# Fitting an antibody to a staphylococcal DUF3269 protein

Let's begin with a tyrosine. It sits on a strand of our target, a DUF3269 domain-containing protein from Staphylococcus, with a glutamate two positions away on either side. Its ring offers a surface to lean on, and its hydroxyl offers a hydrogen bond.

Here is the target: MNEEINHYYLFTSESERVFRVTELGDGEFYVENLAGQHYWNVDSKMMTPNALNKFKSNHNLYLEEELNSQATIFDL

And here is our starting binder, an antibody Fv: VH: QITLKESGPTLVKPTQTLTLTCTFSGFSLSDGLVLISWIRQPPGKALEWLALIISENHSFNNPSLKSRLTVTKDTSKNQVVLTMTNMDPVDTATYYCARRLRRPRLPYWGQGTLVTVSS VL: DIQMTQSPSSLSTSVGDRVTITCRASQGISKKLAWYQQKPGKAPKLLIYEASNLQSGVASRFSGSGSGTDFTFTISSLQPEDVATYFCQQSTNGTSTFGQGTKLEIK

Structure prediction before any mutation:
């Protein structure tokens, strides 16, 4: 486990970086709105793993590698 | 080698605002995943956790100190700044900054700076 | 807000003795507990994290156990250099709380 990596980003399907997820350990994630309340009416807050997974699904948000995998599939 | 150092005034008058800076060597805030915590310790007393800074303008603060605390992260200056308003003699303490890791622990501490609040 | 109650407040014992210090959380914190040693005039030193994991470079006579609300810190055989104050720290939901400390002395 890399103790130096504490965060990652969530992207739209159009590769816009919109949220930062900071891992605080043992299932605690702080999800920060980077795009401003204007675009996303979602306050920055703590989430559980289940809440984060639902948040990604409900808002069609992706990890960067998930977008890269989608691009590879379609390019074939 | 990772080091942290607290700097700022050592004497503050009651009602004044304290501003302390934590500076770093051996790592950079721009290297990504750096969480910084502030802790204080009144002479001869227990450690008191003050804050954990997450982003440039967001921190989790000790609820007993609420709006008195502001913590900011300046990645371009490689600094974290603690501001505490309305200082009182009971706020006399050694103030520490420390680096927090993801699996919650504080393996790296500054040497601390004593701040005395007195008329 | 999670309170940490540390026991005992002070302890005086002999070199070679087993030392036990406890911390109790006011609500469940899983294993999000760390133990620190502090000597006079120095910053605290991390010994144990996540209740039971020994920090790199820390002597094996130090150990920790527990989960939920009840946590124990043990020195298997007290050494003269272990004279210090010991603190537990919980870290949940973005915030943190230290116990009040245990001052350990040698008879």
């Amino acid at each position: 486990m890399n103790e130096e990596i504490n965060h990652y980003y969530l992207f739209t399907s159009e590769s816009e970086r919109v949220f930062r997820v900071t891992e605080l350990g043992d299932g605690e994630f702080y999800v920060e709105n980077l795009a401003g309340q204007h675009y996303w009416n979602v306050d920055s807050k703590m989430m559980t793993p289940n809440a984060l997974n639902k948040f990604k699904s409900n808002h069609n948000l992706y990890l960067e590698e998930e977008l890269n995998s989608q691009a590879t599939i379609f390019d074939l | 080698q990772i080091t942290l150092k607290e700097s700022g005034p050592t004497l503050v008058k009651p009602t004044q605002t304290l501003t302390l800076t934590c500076t770093f060597s051996g790592f950079s805030l721009s290297d990504g995943l750096v969480l910084i915590s502030w802790i204080r310790q009144p002479p001869g007393k227990a450690l008191e956790w003050l804050a954990l800074i997450i982003s440039e303008n967001h921190s989790f603060n000790n609820p007993s100190l609420k709006s008195r605390l502001t913590v900011t992260k300046d990645t371009s200056k490689n600094q974290v700044v603690l501001t505490m308003t309305n200082m009182d003699p009971v706020d006399t303490a050694t103030y520490y900054c420390a680096r927090r890791l993801r699996r919650p622990r504080l393996p790296y501490w500054g040497q601390g700076t004593l701040v005395t609040v007195s008329s | 807000d999670i309170q940490m109650t540390q026991s005992p407040s002070s302890l005086s014992t002999s070199v070679g003795d087993r030392v036990t210090i406890t911390c109790r959380a006011s609500q469940g914190i899983s294993k999000k507990l760390a133990w620190y040693q502090q000597k006079p005039g120095k910053a605290p030193k991390l010994l144990i994290y996540e209740a039971s994991n020994l920090q790199s470079g820390v002597a094996s006579r130090f150990s920790g156990s527990g989960s939920g609300t009840d946590f124990t810190f043990t020195i298997s055989s007290l050494q003269p250099e272990d004279v210090a104050t010991y603190f537990c720290q919980q870290s949940t939901n973005g915030t943190s709380t230290f116990g009040q400390g245990t001052k350990l002395e040698i008879k």

The tyrosine is target Tyr30. I call antibody residues heavy or light, and number each chain sequentially. Every structure and every effect on binding you will meet is computed from a model of the complex, and none is measured. Each trial makes one change to the running best, so try guessing as we go.

## Trial 1: Heavy Asn57 to His

Changing heavy Asn57 to His, in CDR-H2, is predicted to be neutral. Neither side chain has a lasting contact with the target, and we keep the starting design.

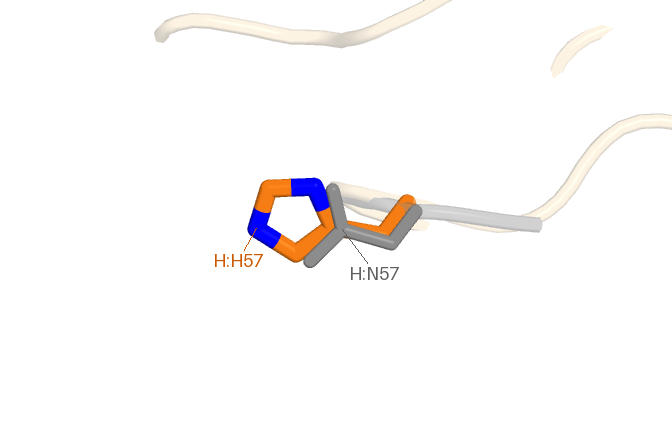
Heavy Asn57 (gray) to His (orange), with no target residue (blue in other close-ups) near enough to draw. Dashes in these pictures mark polar contacts in a single prediction; the text follows the consensus of the predictions, so the two can differ.

## Trial 2: Light Asn93 to Ile

In CDR-L3, light Asn93 to Ile ranks far worse. The asparagine's backbone hydrogen-bonds to target Glu28. A branched, nonpolar side chain may disturb that arrangement, but the model cannot place this variant reliably, so the cause stays open.

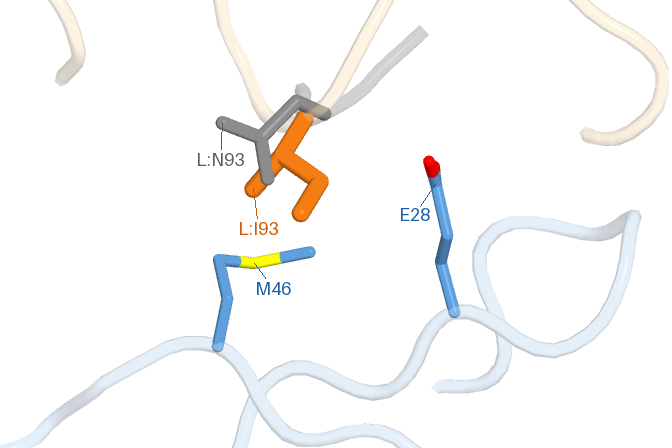
Light Asn93 to Ile, with target Glu28 and Met46.

## Trial 3: Heavy Arg100 to Phe

Heavy Arg100 to Phe, in CDR-H3, outperforms the running best in silico. Arginine hydrogen-bonds to the backbone of target Leu24, whereas phenylalanine rests against that leucine. Other contacts shift too, but a nonpolar partner seems to suit this spot. We carry the change forward.

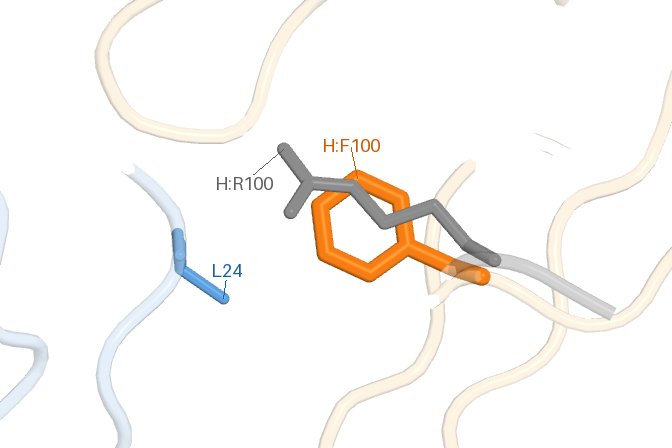
Heavy Arg100 to Phe, beside target Leu24.

## Trial 4: Heavy His58 to Ser

The calculation favors heavy His58 to Ser, in CDR-H2. Both residues touch target Tyr30 and hydrogen-bond to it, but histidine also presses on target Glu32. Perhaps serine supplies the useful bond with less crowding. It joins the running best.

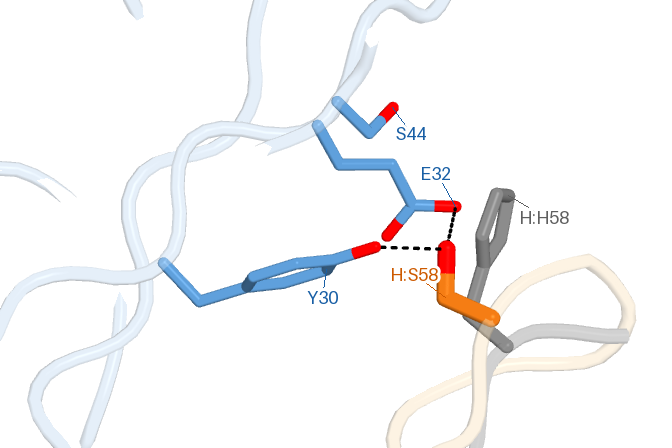
Heavy His58 to Ser, with target Tyr30, Glu32 and Ser44.

## Trial 5: Heavy Phe100 to Met

Back in CDR-H3, heavy Phe100 to Met ranks better. Methionine keeps the contact with target Leu24 and also reaches target Ile5, plausibly because a flexible chain fits where a rigid ring cannot. Meanwhile, heavy Leu35 meets target Ile5 and heavy Phe60 meets target Leu24. This becomes the running best.

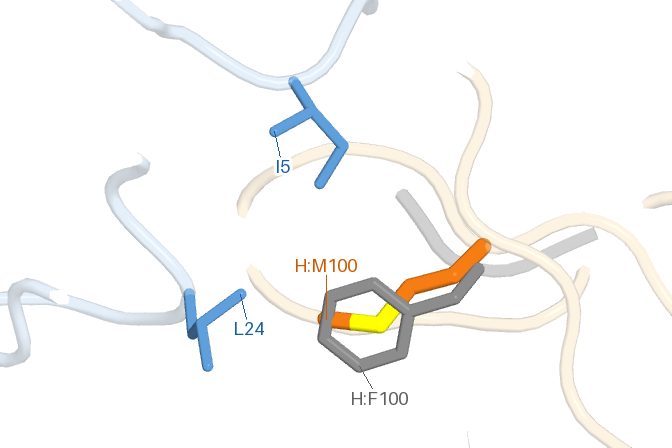
Heavy Phe100 to Met, with target Ile5 and Leu24.

## Trial 6: Heavy Leu35 to Gln

Heavy Leu35 to Gln, in CDR-H1, is predicted to be strongly deleterious. Leucine lies against target Ile5, while the glutamine variant yields no trustworthy arrangement. A polar amide may be costly in these greasy surroundings.

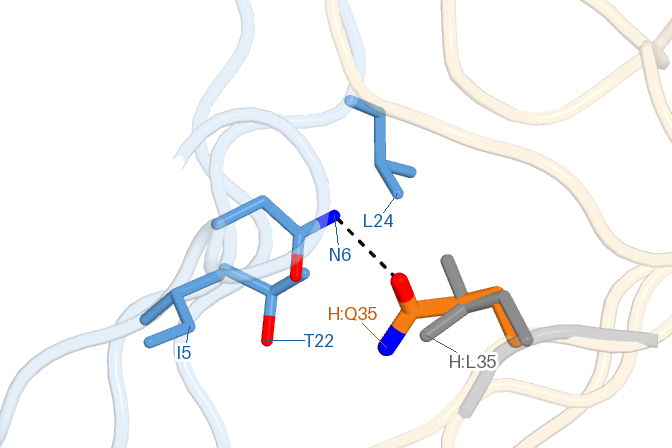
Heavy Leu35 to Gln, among target Ile5, Asn6, Thr22 and Leu24.

## Trial 7: Heavy Arg103 to Gly

Heavy Arg103 to Gly leaves the ranking about where it is. This CDR-H3 arginine pairs with target Glu3 in the starting design, but has no stable partner in the running best. Glycine has none either, and we keep arginine.

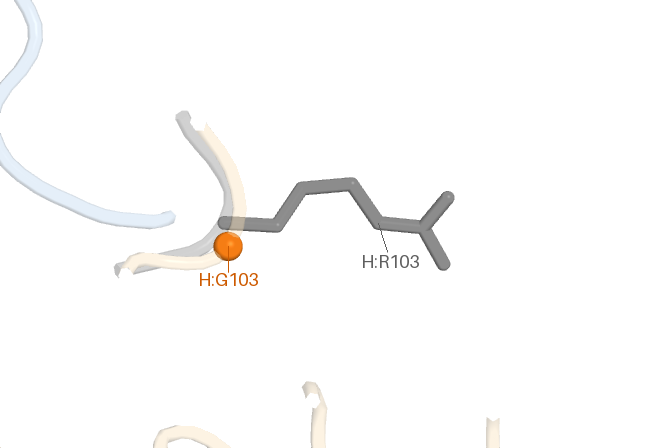
Heavy Arg103 to Gly, with no target residue close enough to show.

## Trial 8: Heavy Arg99 to Phe

In the same loop, heavy Arg99 to Phe underperforms badly in silico. The salt bridge to target Glu4 disappears, and the ring finds nothing to hold. Neighboring contacts with target Ile5 and Leu24 go too. So a swap that is favored at heavy position 100 fails next door, probably because here the charge has a partner.

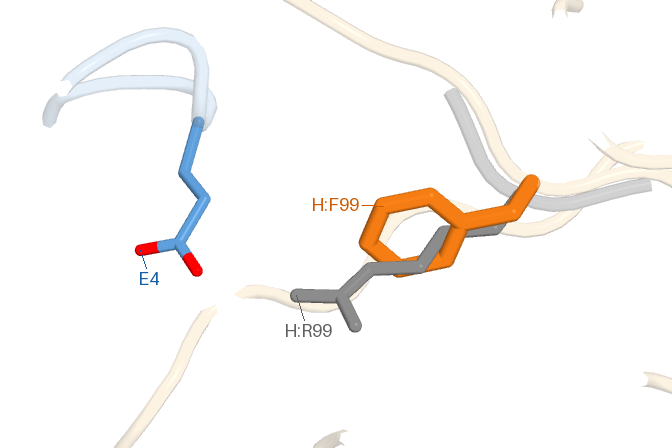
Heavy Arg99 to Phe, near target Glu4.

## Trial 9: Heavy Phe60 to Val

With heavy Phe60 to Val, in CDR-H2, the design ranks far worse. The ring spans target Leu24, Tyr30 and Met46, while valine reaches only the tyrosine. Being hydrophobic is apparently not enough without the size.

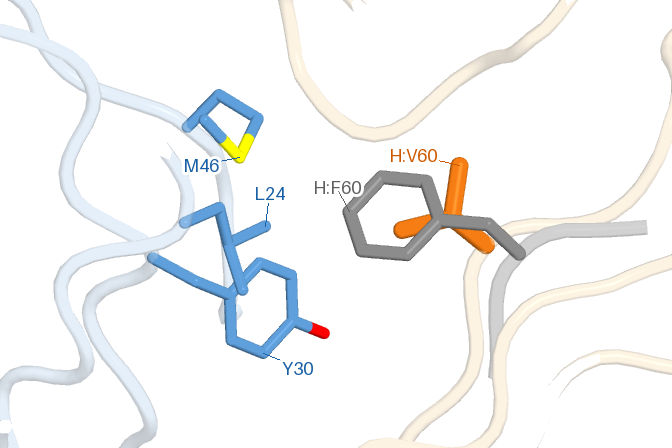
Heavy Phe60 to Val, with target Leu24, Tyr30 and Met46.

## Trial 10: Heavy Leu33 to Val

Heavy Leu33 to Val, in CDR-H1, is disfavored by the calculation. Leucine covers target His7, Arg20 and Thr22. Valine keeps the histidine and picks up target Ile5, but loses the arginine and threonine, which suggests that reach matters.

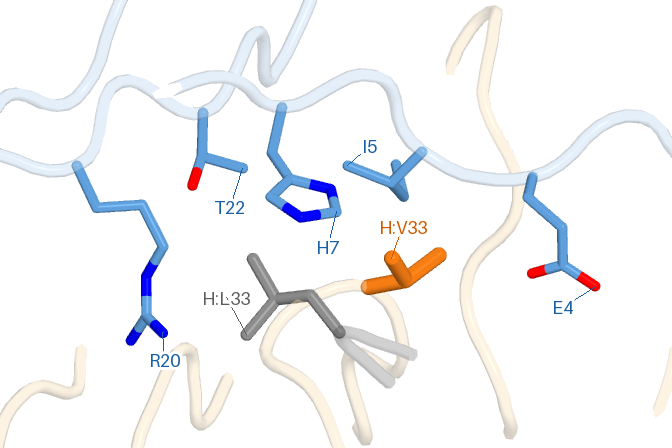
Heavy Leu33 to Val, with target Ile5, His7, Arg20 and Thr22.

## Trial 11: Heavy Ser58 to Glu

Heavy Ser58 to Glu ranks worse. The hydrogen bond to target Tyr30 survives, but the longer side chain brings its negative charge up against target Glu32. Repulsion is the likely cost, and serine stays.

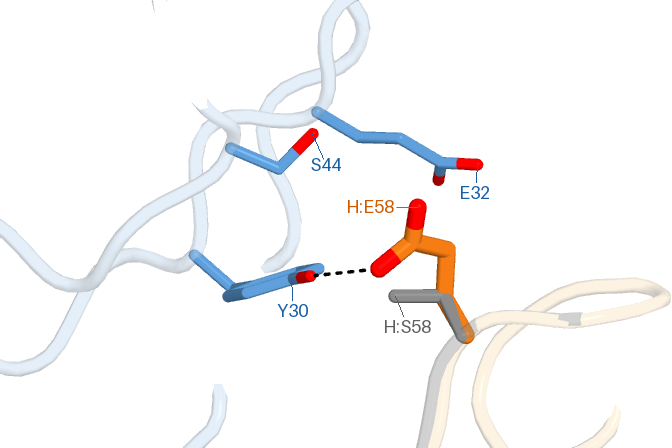
Heavy Ser58 to Glu, with target Tyr30, Glu32 and Ser44.

## Trial 12: Heavy Ser55 to Gly

The calculation is indifferent to heavy Ser55 to Gly, in CDR-H2. Serine hydrogen-bonds to target Glu32, whereas glycine only grazes it and target Arg20. That bond seems dispensable, though we retain serine.

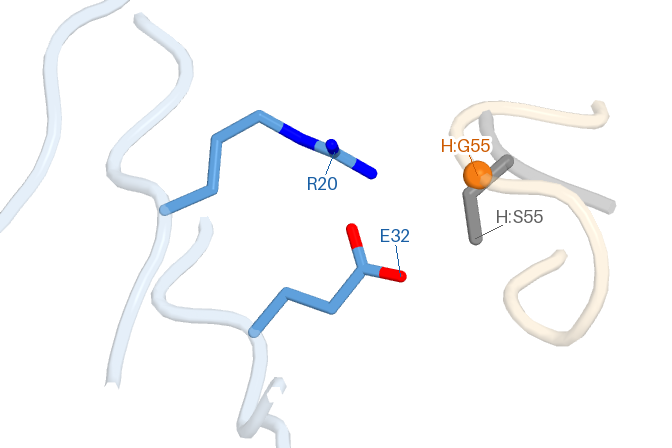
Heavy Ser55 to Gly, near target Arg20 and Glu32.

## Trial 13: Light Asn93 to Gly

Light Asn93 to Gly is strongly disfavored by the calculation. Glycine preserves the backbone hydrogen bond to target Glu28 but no longer nestles against it, and heavy Ile54 and Phe60 both let go of target Leu24. Since isoleucine also fares poorly here, asparagine may help set the loop's shape.

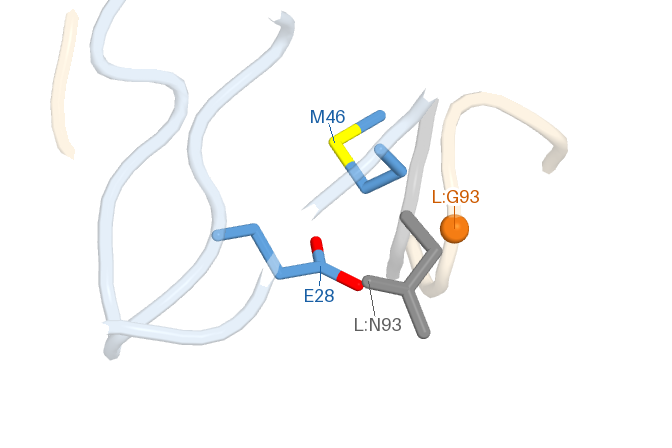
Light Asn93 to Gly, with target Glu28 and Met46.

## Trial 14: Light Gly94 to Phe

Next along CDR-L3, light Gly94 to Phe ranks far worse. Glycine merely brushes target Leu24, while the ring contacts target Thr22, Leu24, Tyr30 and Met46. But notice the price: heavy Ile54 and Phe60 lose target Leu24, and heavy Met100 loses target Ile5. The added bulk appears to displace the heavy chain's packing.

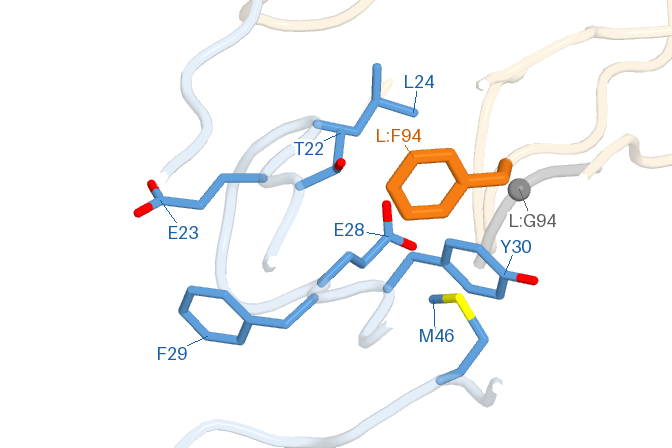
Light Gly94 to Phe, with target residues including Thr22, Leu24, Tyr30 and Met46.

## Trial 15: Light Lys32 to Arg

Light Lys32 to Arg, in CDR-L1, is predicted to be neutral. Either residue forms a salt bridge with target Glu28 and a hydrogen bond to the backbone of target Asp26. Both positive side chains seem to serve, and lysine remains.

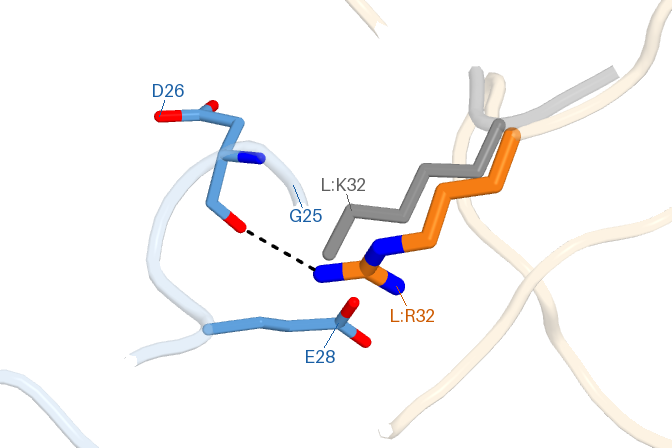
Light Lys32 to Arg, with target Gly25, Asp26 and Glu28.

## Trial 16: Light Thr92 to Val

Light Thr92 to Val performs about equally in silico. These similarly shaped residues only skim target Glu28 from CDR-L3, so the hydroxyl probably contributes little. The running best stands.

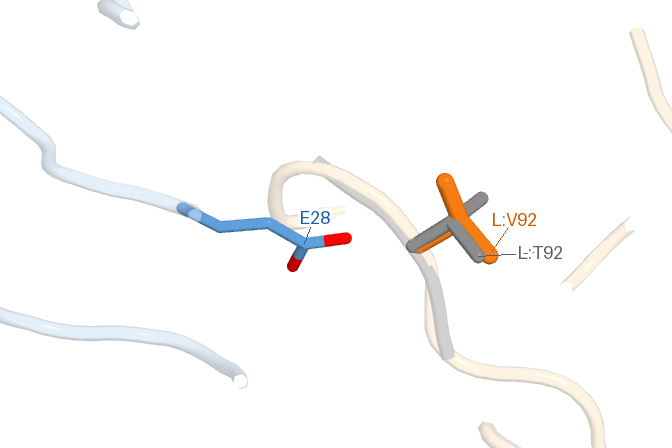
Light Thr92 to Val, near target Glu28.

## Trial 17: Heavy Leu33 to Ser

Heavy Leu33 to Ser is predicted to be highly deleterious. Leucine's packing against target His7, Arg20 and Thr22 gives way to faint contacts, and other heavy residues slip off target Leu24 and Ile5. Leucine, then valine, then serine: the order suggests a need for nonpolar bulk.

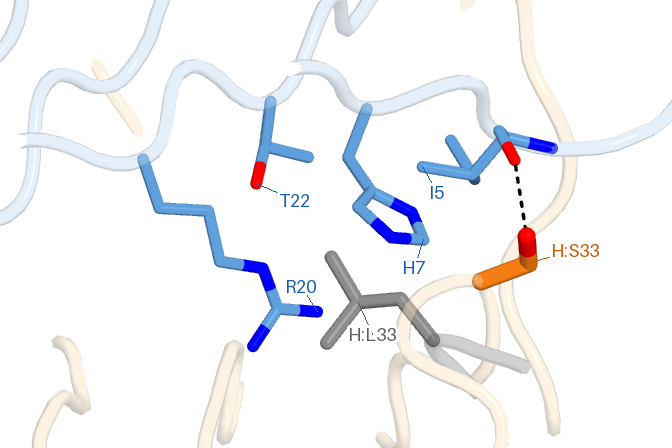
Heavy Leu33 to Ser, with target Ile5, His7, Arg20 and Thr22.

## Trial 18: Heavy Pro104 to Met

In CDR-H3, heavy Pro104 to Met ranks about level with the running best. Both residues rest on target Gly25, and the longer chain finds no new partner. We keep proline.

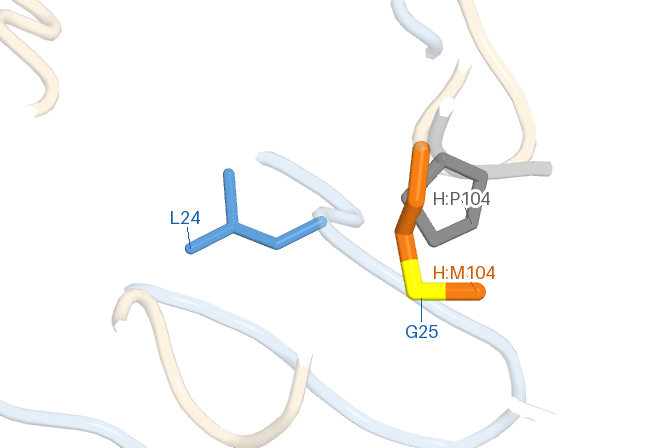
Heavy Pro104 to Met, beside target Leu24 and Gly25.

## What this target wants

The overall best is the design from trial 5, carrying heavy His58 to Ser and heavy Arg100 to Met. It ranks far better than the start, with moderate confidence in its predicted interface.

Here is its sequence: VH: QITLKESGPTLVKPTQTLTLTCTFSGFSLSDGLVLISWIRQPPGKALEWLALIISENSSFNNPSLKSRLTVTKDTSKNQVVLTMTNMDPVDTATYYCARMLRRPRLPYWGQGTLVTVSS VL: DIQMTQSPSSLSTSVGDRVTITCRASQGISKKLAWYQQKPGKAPKLLIYEASNLQSGVASRFSGSGSGTDFTFTISSLQPEDVATYFCQQSTNGTSTFGQGTKLEIK

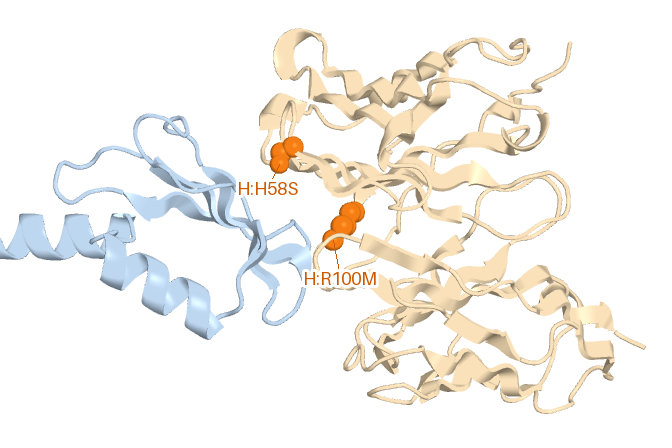
The whole final complex, with the target pale blue, the binder pale orange and the changed side chains, heavy Ser58 and Met100, as orange spheres.

So what should you take home? The predictions favor a fitted nonpolar center: heavy Phe60 across target Leu24, Tyr30 and Met46, a flexible heavy Met100 touching target Ile5 and Leu24, heavy Leu35 on target Ile5, and heavy Leu33 reaching target His7, Arg20 and Thr22.

Around that center, they favor positive charges facing acids, with heavy Arg99 at target Glu4 and lysine or arginine at light position 32 facing target Glu28. They also prefer a small hydrogen-bonding partner for target Tyr30 at heavy position 58, and light Asn93 and Gly94 left intact.

By these predictions, you should avoid shrinking the nonpolar anchors or making them polar, placing an acid beside target Glu32, and adding bulk that gains contacts at the expense of the heavy chain's hold on target Leu24.